# Mutating a nanobody against an Azospirillum LysR family regulator

Target, a LysR family transcriptional regulator from Azospirillum: MTRLRIRIDFDTGGSVGPGKIMLLERIRETGSISAAARTLDMSYRRAWLLVDDLNRIFAEPVVSAAVGGKHGGGTALTAFGERVIEHYRAVERDAFAATTPRLEALEGMLNAGYGAGSNPADDGSFSGDPGLKPGCKPA

Starting nanobody, numbered sequentially along the chain: QVQLAESGGGLVQPGGSLRLSCSASGGDISDYVMGWYRQAPGKQRELVASIGSIRSGLTNYADSVKGRFTISRDNVEKRVYLEMNNLKPEDTAVYYCNAFTFVADYWGQGTQVTVSS

Co-folded model of the target and the binder:
Amino acid sequence: MTRLRIRIDFDTGGSVGPGKIMLLERIRETGSISAAARTLDMSYRRAWLLVDDLNRIFAEPVVSAAVGGKHGGGTALTAFGERVIEHYRAVERDAFAATTPRLEALEGMLNAGYGAGSNPADDGSFSGDPGLKPGCKPA
Amino acid sequence: QVQLAESGGGLVQPGGSLRLSCSASGGDISDYVMGWYRQAPGKQRELVASIGSIRSGLTNYADSVKGRFTISRDNVEKRVYLEMNNLKPEDTAVYYCNAFTFVADYWGQGTQVTVSS
């Protein structure tokens, strides 16, 4: 399935994209920066830098220490962080819905044989931050 | 360029306390993630504690030091501290101060901490 990857570059110089948002979602699920990083095939130091950057980009922290914090554990997504995720995912949904006719047109222009005779290289080549692969269903 | 200098190491008895200090010069470290690492002879360098940039304030500790060590930073003096309490012989190592961002990674020269039983 065709997917959009959206990076929002703010006038203040900060940016938010699917990699940072996936990291926040994994922290919500695991309660740990270390565990979240592992689910995304990302180093602990990089995950640390991304969380630290997010806490600087926004007016309030998106991630904070949880009670009983430990090495790589004991972190929590804040209520403010929940709203950041919610708004970002809404941007993705709205953009995809608004551009569906253009995406369908581009899909109609594809080489249908692109992946058929090649090695299984189904990634869109460069993703800055994803721990997740592109969709498994070809267009 | 940022230069880091550690101080406060020394010889201490088991159960004792030390306070390590790391001073930064040659640049602003407000946006750096700061940390303390240690390396015992024949072992790999390991994380001890880290603290986020000034605005983040998030801290993290290795399990082996949790409850005994406290990392803090002083924005005005450009310093990072490691308060080490209830020291054990296994805490014996060279302790290194680290400051890093996505594009920079600075290390101090290290300070020796020895806990003799």
């Amino acid at each position: 399935m065709t997917r959009l990857r959206i990076r929002i570059d703010f006038d203040t110089g900060g940016s938010v994209g699917p990699g940072k948002i996936m990291l926040l979602e994994r922290i919500r699920e695991t309660g740990s920066i270390s565990a979240a990083a592992r689910t995304l095939d990302m180093s602990y130091r990089r995950a640390w830098l991304l969380v630290d950057d997010l806490n600087r980009i926004f007016a309030e922290p998106v991630v904070s220490a949880a009670v009983g914090g430990k090495h790589g554990g004991g972190t929590a997504l804040t209520a403010f962080g929940e709203r950041v995720i919610e708004h970002y995912r809404a941007v993705e949904r709205d953009a995809f819905a608004a551009t569906t006719p253009r995406l369908e047109a581009l899909e109609g222009m594809l080489n249908a044989g692109y992946g058929a005779g090649s090695n299984p290289a189904d990634d869109g080549s460069f993703s800055g931050d994803p721990g997740l692969k592109p969709g498994c269903k070809p267009a | 360029q940022v230069q880091l200098a550690e101080s406060g190491g020394g010889l201490v008895q088991p159960g004792g306390s030390l306070r390590l200090s790391c001073s930064a010069s040659g640049g602003d470290i407000s946006d750096y993630v700061m940390g303390w690492y240690r390396q015992a002879p024949g072992k790999q360098r390991e994380l001890v504690a880290s603290i986020g940039s000034i605005r983040s304030g998030l801290t993290n500790y290795a399990d082996s030091v949790k409850g005994r060590f406290t990392i803090s930073r002083d924005n005005v003096e450009k310093r990072v501290y490691l308060e080490m309490n209830n020291l054990k012989p296994e805490d014996t190592a060279v302790y290194y101060c680290n400051a890093f961002t996505f594009v920079a990674d600075y290390w101090g020269q290290g300070t020796q901490v020895t806990v003799s039983s």

All structures and binding outcomes here are computed predictions, with no measurements behind them.

## 1. Mutant D31W

Binder D31 forms a salt bridge with target R56. Does D31W help or hurt?

Result: Neither, by prediction. W31 still lies against target R56, and new contacts from binder S53, S56 and L58 may offset the lost salt bridge. The starting design remains the current lead.

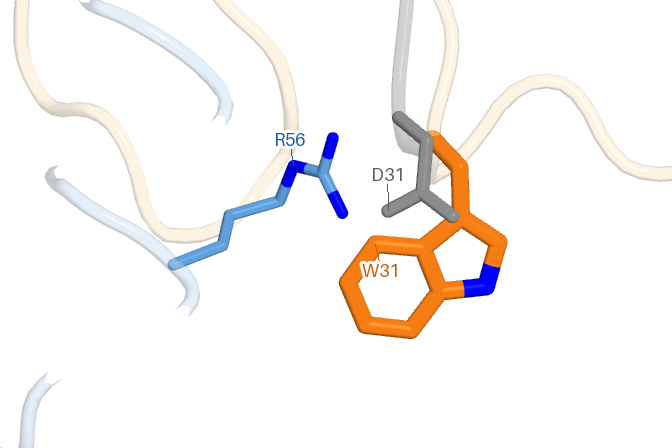
D31W beside target R56, with the old side chain gray, the new one orange and target residues blue. Dashes in these pictures mark polar contacts in a single prediction; the description keeps to bonds found in a majority of the models.

## 2. Mutant R55Y, F100Q

Binder R55 hydrogen-bonds to the backbone of target R56 and F58, while binder F100 rests on target R45 and L49. Is binding worse after R55Y and F100Q?

Result: Yes, predicted binding is far worse. No reliable pose emerges, so contacts cannot explain the loss or separate the mutations.

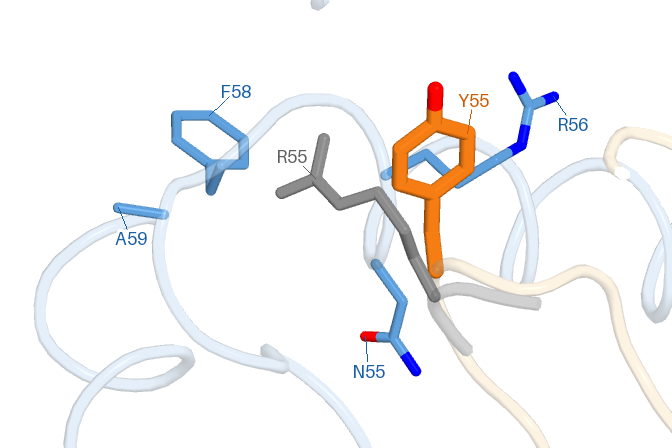
R55Y overlaid on the earlier pose, with target N55, R56, F58 and A59.

## 3. Mutant G52F

Binder G52, in CDR2, only grazes target W48 and D52. How does G52F affect recognition?

Result: Predicted recognition improves greatly, making this the current lead. F52 nestles against target I33, W48, V51 and D52. Its ring probably fills a largely hydrophobic space that glycine leaves empty, outweighing the contacts other binder residues lose with target W48 and Y44.

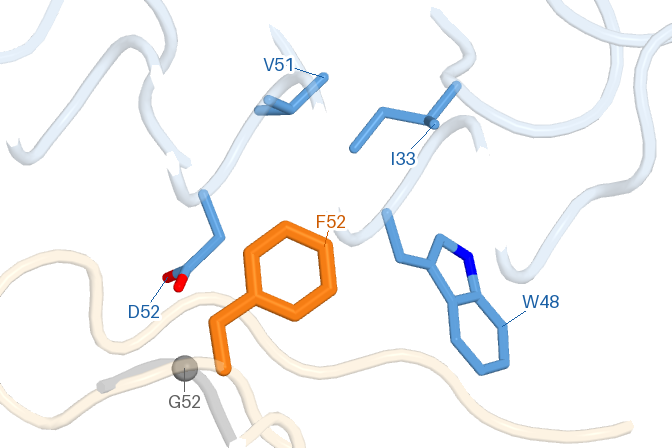
G52F with target I33, W48, V51 and D52.

## 4. Mutant R55Y, S56R

In CDR2, binder R55 hydrogen-bonds to the target backbone at N55, F58 and A59, and binder S56 to target D52 and N55. Do R55Y and S56R gain or lose affinity?

Result: The mutant loses much of its predicted affinity. The pose shifts, leaving Y55 against target P61 and binder R56 without a steady partner. Losing the hydrogen bonds at both positions is a likely cause.

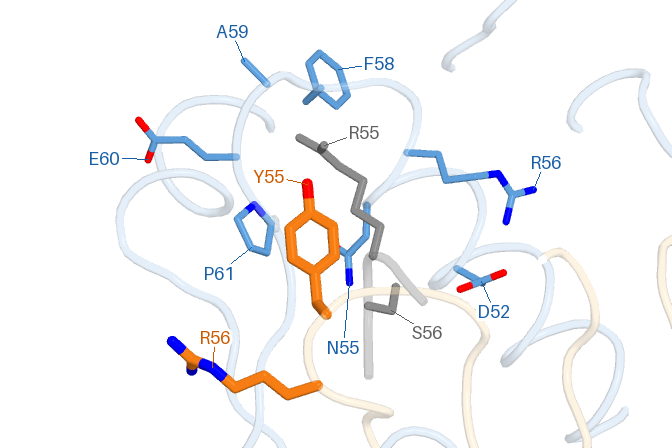
R55Y and S56R with target D52, N55, R56 and F58 through P61.

## 5. Mutant D31W, I54S

Binder D31, in CDR1, touches target R56, while binder I54, in CDR2, has no stable contact. Do D31W and I54S help or hurt?

Result: They help predicted binding, and both enter the current lead. In a shifted pose, W31 stays against target R56, while S54 touches target N55 and makes backbone and side-chain hydrogen bonds to target D52. Binder R55 gives up several contacts. Serine's new bonds may explain the gain, since D31W alone is neutral, though in a different background.

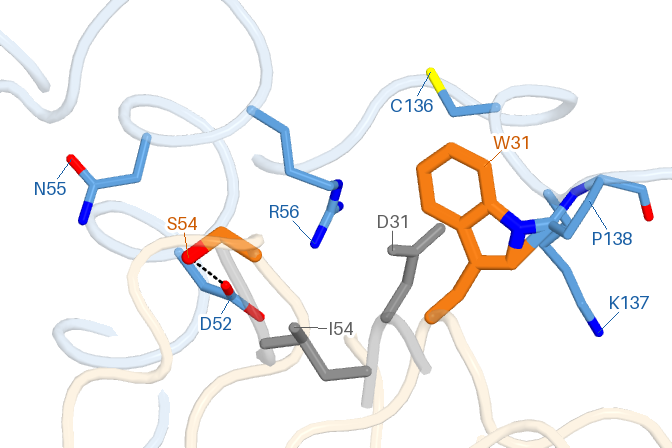
D31W and I54S with target D52, N55, R56 and C136 through P138.

## 6. Mutant S50E, S54L

Binder S50 lies against target W48, and binder S54 hydrogen-bonds to target D52. Is binding worse after the CDR2 mutations S50E and S54L?

Result: Yes, computed binding is far worse, with no dependable pose. Leucine lacks serine's hydroxyl, and glutamate may crowd a charge against target W48, but either explanation is conjecture.

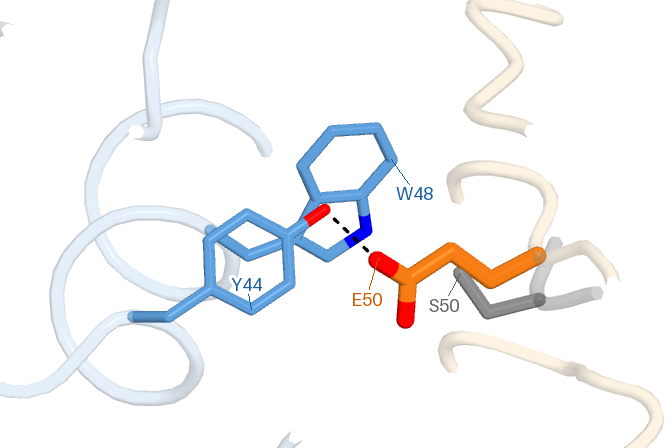
S50E with target Y44 and W48.

## 7. Mutant D28E

Binder D28, in CDR1, makes no lasting target contact. What does D28E do to recognition?

Result: Predicted recognition is essentially the same, and the current lead stands. E28 also finds no steady partner, so lengthening this acidic side chain probably matters little.

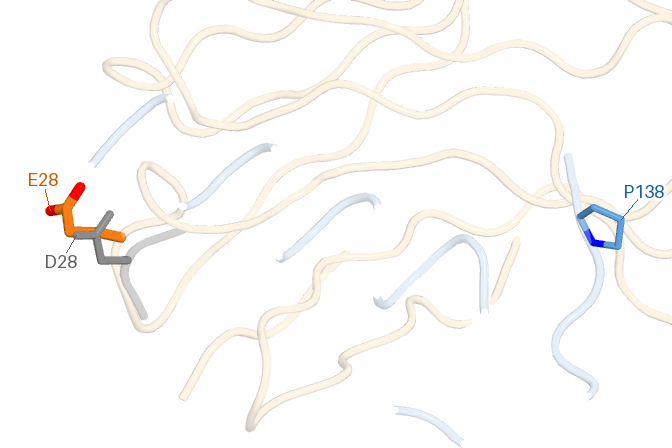
D28E with target P138.

## 8. Mutant S30D, V33I

In CDR1, binder S30 has no stable contact, while binder V33 touches target L49 and D52. Does affinity rise or fall with S30D and V33I?

Result: Predicted affinity rises, and this becomes the current lead. Binder I33 keeps valine's contacts and also reaches target W48. Binder D30 and S53 each gain a backbone hydrogen bond to target R56. Fuller packing and the added bonds could both contribute.

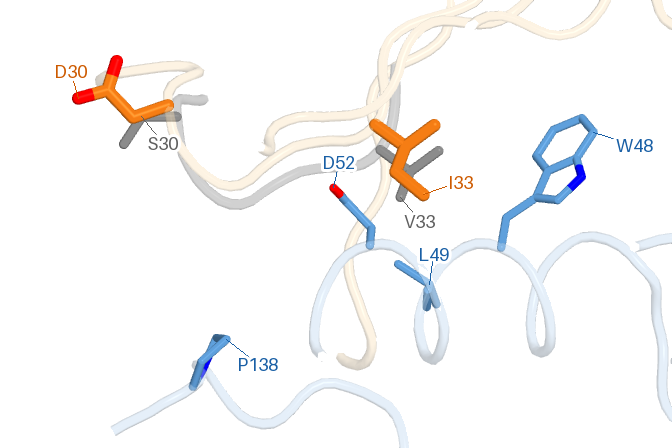
V33I and S30D with target W48, L49, D52 and P138.

## 9. Mutant S50G

Binder S50 sits against target W48. Does S50G help or hurt?

Result: Neither, in the prediction, so the current lead keeps serine. G50 hardly reaches target W48, while binder L47 gains contact with target Y44. The serine side chain appears dispensable.

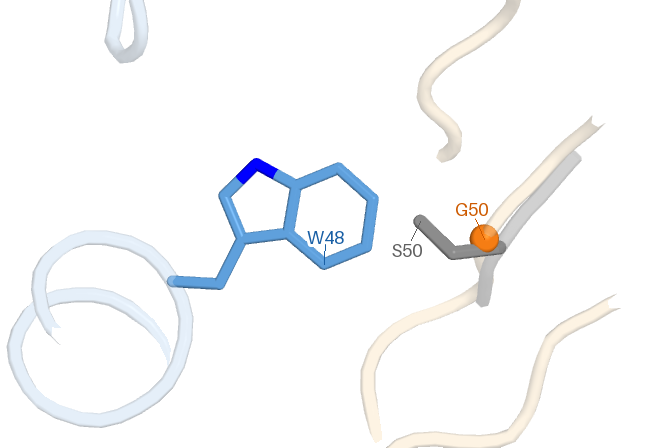
S50G with target W48.

## 10. Mutant I33P, F52R

Binder I33 touches target W48, L49 and D52, and binder F52 meets target I33, W48, V51 and D52. Do I33P and F52R make a worse binder?

Result: Yes, a far worse one is predicted, and its pose is too uncertain to show why. Proline may distort CDR1, and arginine may put a charge into a mostly hydrophobic site.

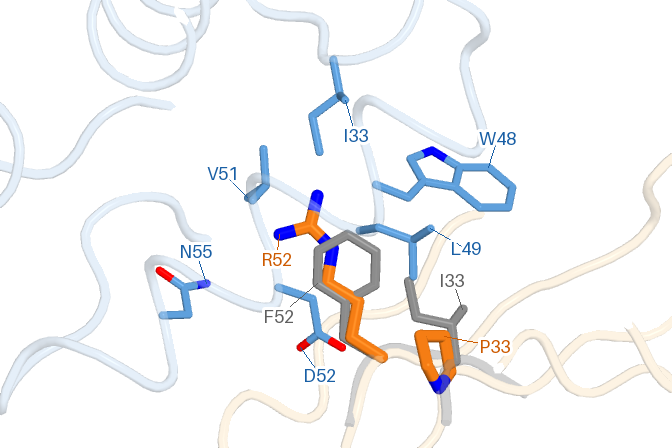
F52R and I33P overlaid on the earlier pose, with target I33, W48, L49, V51, D52 and N55.

## 11. Mutant I33M, F102L

Binder I33 contacts target W48, L49 and D52. Binder F102, in CDR3, spans target L49, L50 and loop residues L132, K133 and P134. How do I33M and F102L affect recognition?

Result: Modelled recognition suffers badly. M33 keeps the same partners, but L102 retains only target L49, and binder F52 loses touch with target I33. Leucine probably cannot bridge helix and loop as the ring does, although methionine may also disturb nearby packing.

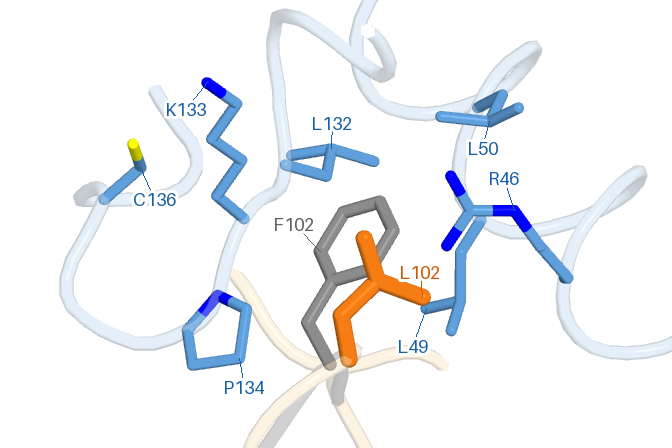
F102L with target R46, L49, L50, L132 through P134, and C136.

## 12. Mutant I33T, F100H

Binder I33 rests on target W48, L49 and D52, and binder F100, in CDR3, on target R45, W48 and L49. Is affinity gained or lost with I33T and F100H?

Result: Predicted affinity drops steeply. Both mutations bring polarity to a hydrophobic patch, a plausible cause that remains uncertain without a reliable pose.

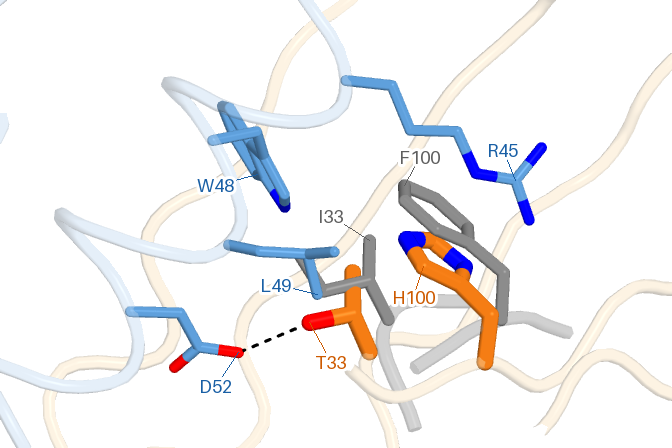
I33T and F100H with target R45, W48, L49 and D52.

## 13. Mutant I33V, S54I

Binder I33 meets target W48, L49 and D52, while binder S54 engages target D52 and N55. Does restoring the starting residues with I33V and S54I help or hurt?

Result: It hurts predicted binding. The pose shifts, V33 misses target W48, and I54 has no steady partner. Binder D30 and S53 also lose their hydrogen bonds to target R56, so both packing and polar losses probably matter.

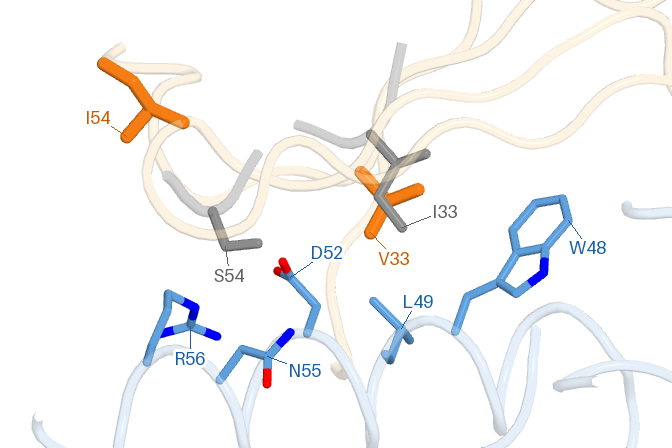
I33V and S54I with target W48, L49, D52, N55 and R56.

## 14. Mutant L58F

Binder L58, in CDR2, lies on target strand residues S64, A65 and T75. Is binding worse after L58F?

Result: No, predicted binding is about the same, and the current lead is unchanged. Binder F58 trades target A65 for target I33, while binder S56 loses its hydrogen bond to target N55. The larger ring seems to rearrange contacts without net benefit.

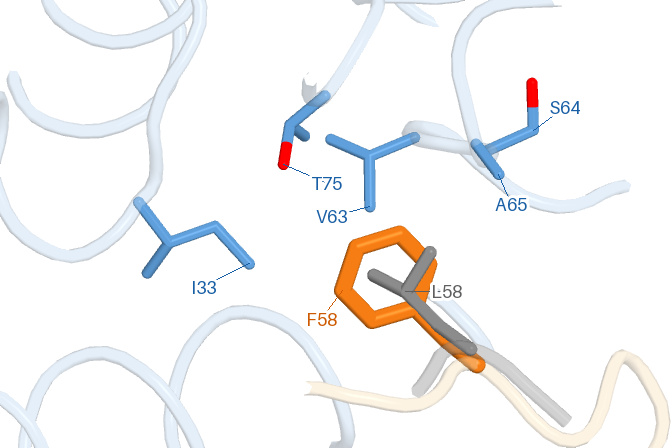
L58F with target I33, V63, S64, A65 and T75.

## 15. Mutant S54K, T101E

Binder S54 hydrogen-bonds to target D52, while binder T101, in CDR3, just brushes target L49. What happens to recognition with S54K and T101E?

Result: Predicted recognition suffers. E101 remains peripheral, K54 makes no stable contact, and binder D30 and S53 lose their hydrogen bonds to target R56. The resemblance to mutant 13 points to the missing serine, though neither mutation is tested alone.

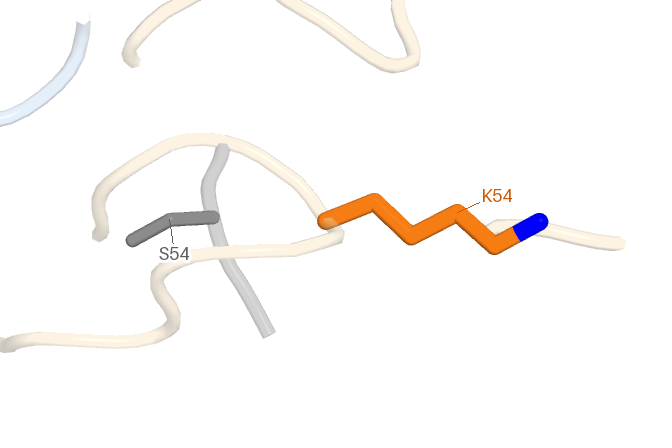
S54K with the old binder overlaid on the new pose and no target residue near enough to draw.

## What this target wants from a binder

The best design is mutant 8, which carries S30D, D31W, V33I, G52F and I54S. It has a confidently modelled interface and is predicted to bind far better than the start.

Final sequence: QVQLAESGGGLVQPGGSLRLSCSASGGDIDWYIMGWYRQAPGKQRELVASIFSSRSGLTNYADSVKGRFTISRDNVEKRVYLEMNNLKPEDTAVYYCNAFTFVADYWGQGTQVTVSS

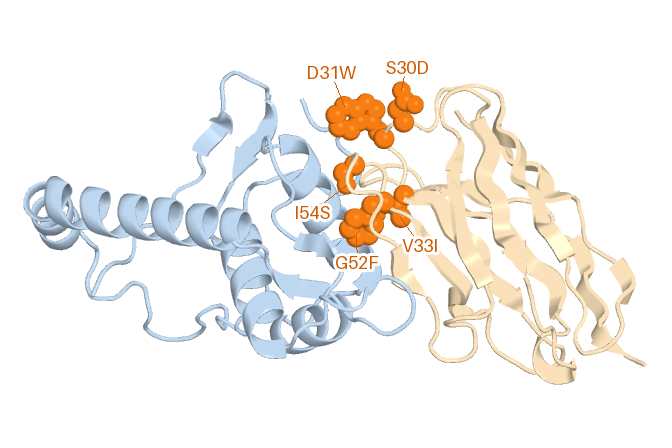
The final complex, with the target pale blue, the binder pale orange and side chains that differ from the start as orange spheres.

The predictions favor hydrophobic cover around target W48 and L49: phenylalanine at binder 52, the clearest single gain, isoleucine at 33, and phenylalanines at 100 and 102. Evidence for the last three comes only from paired mutations.

Beside this patch, they favor small polar side chains, with binder S53, S54 and S56 hydrogen-bonding along target D52, N55 and R56. Binder Y37, N98 and D105 hold target R45 through hydrogen bonds and a salt bridge, though their importance is untested.

Binder positions 28, 31, 50 and 58 tolerate the single mutations tried. Judging from paired mutations, the predictions discourage polar or charged replacements in the hydrophobic patch, a smaller side chain at binder 102, and bulky ones at 54 or 56.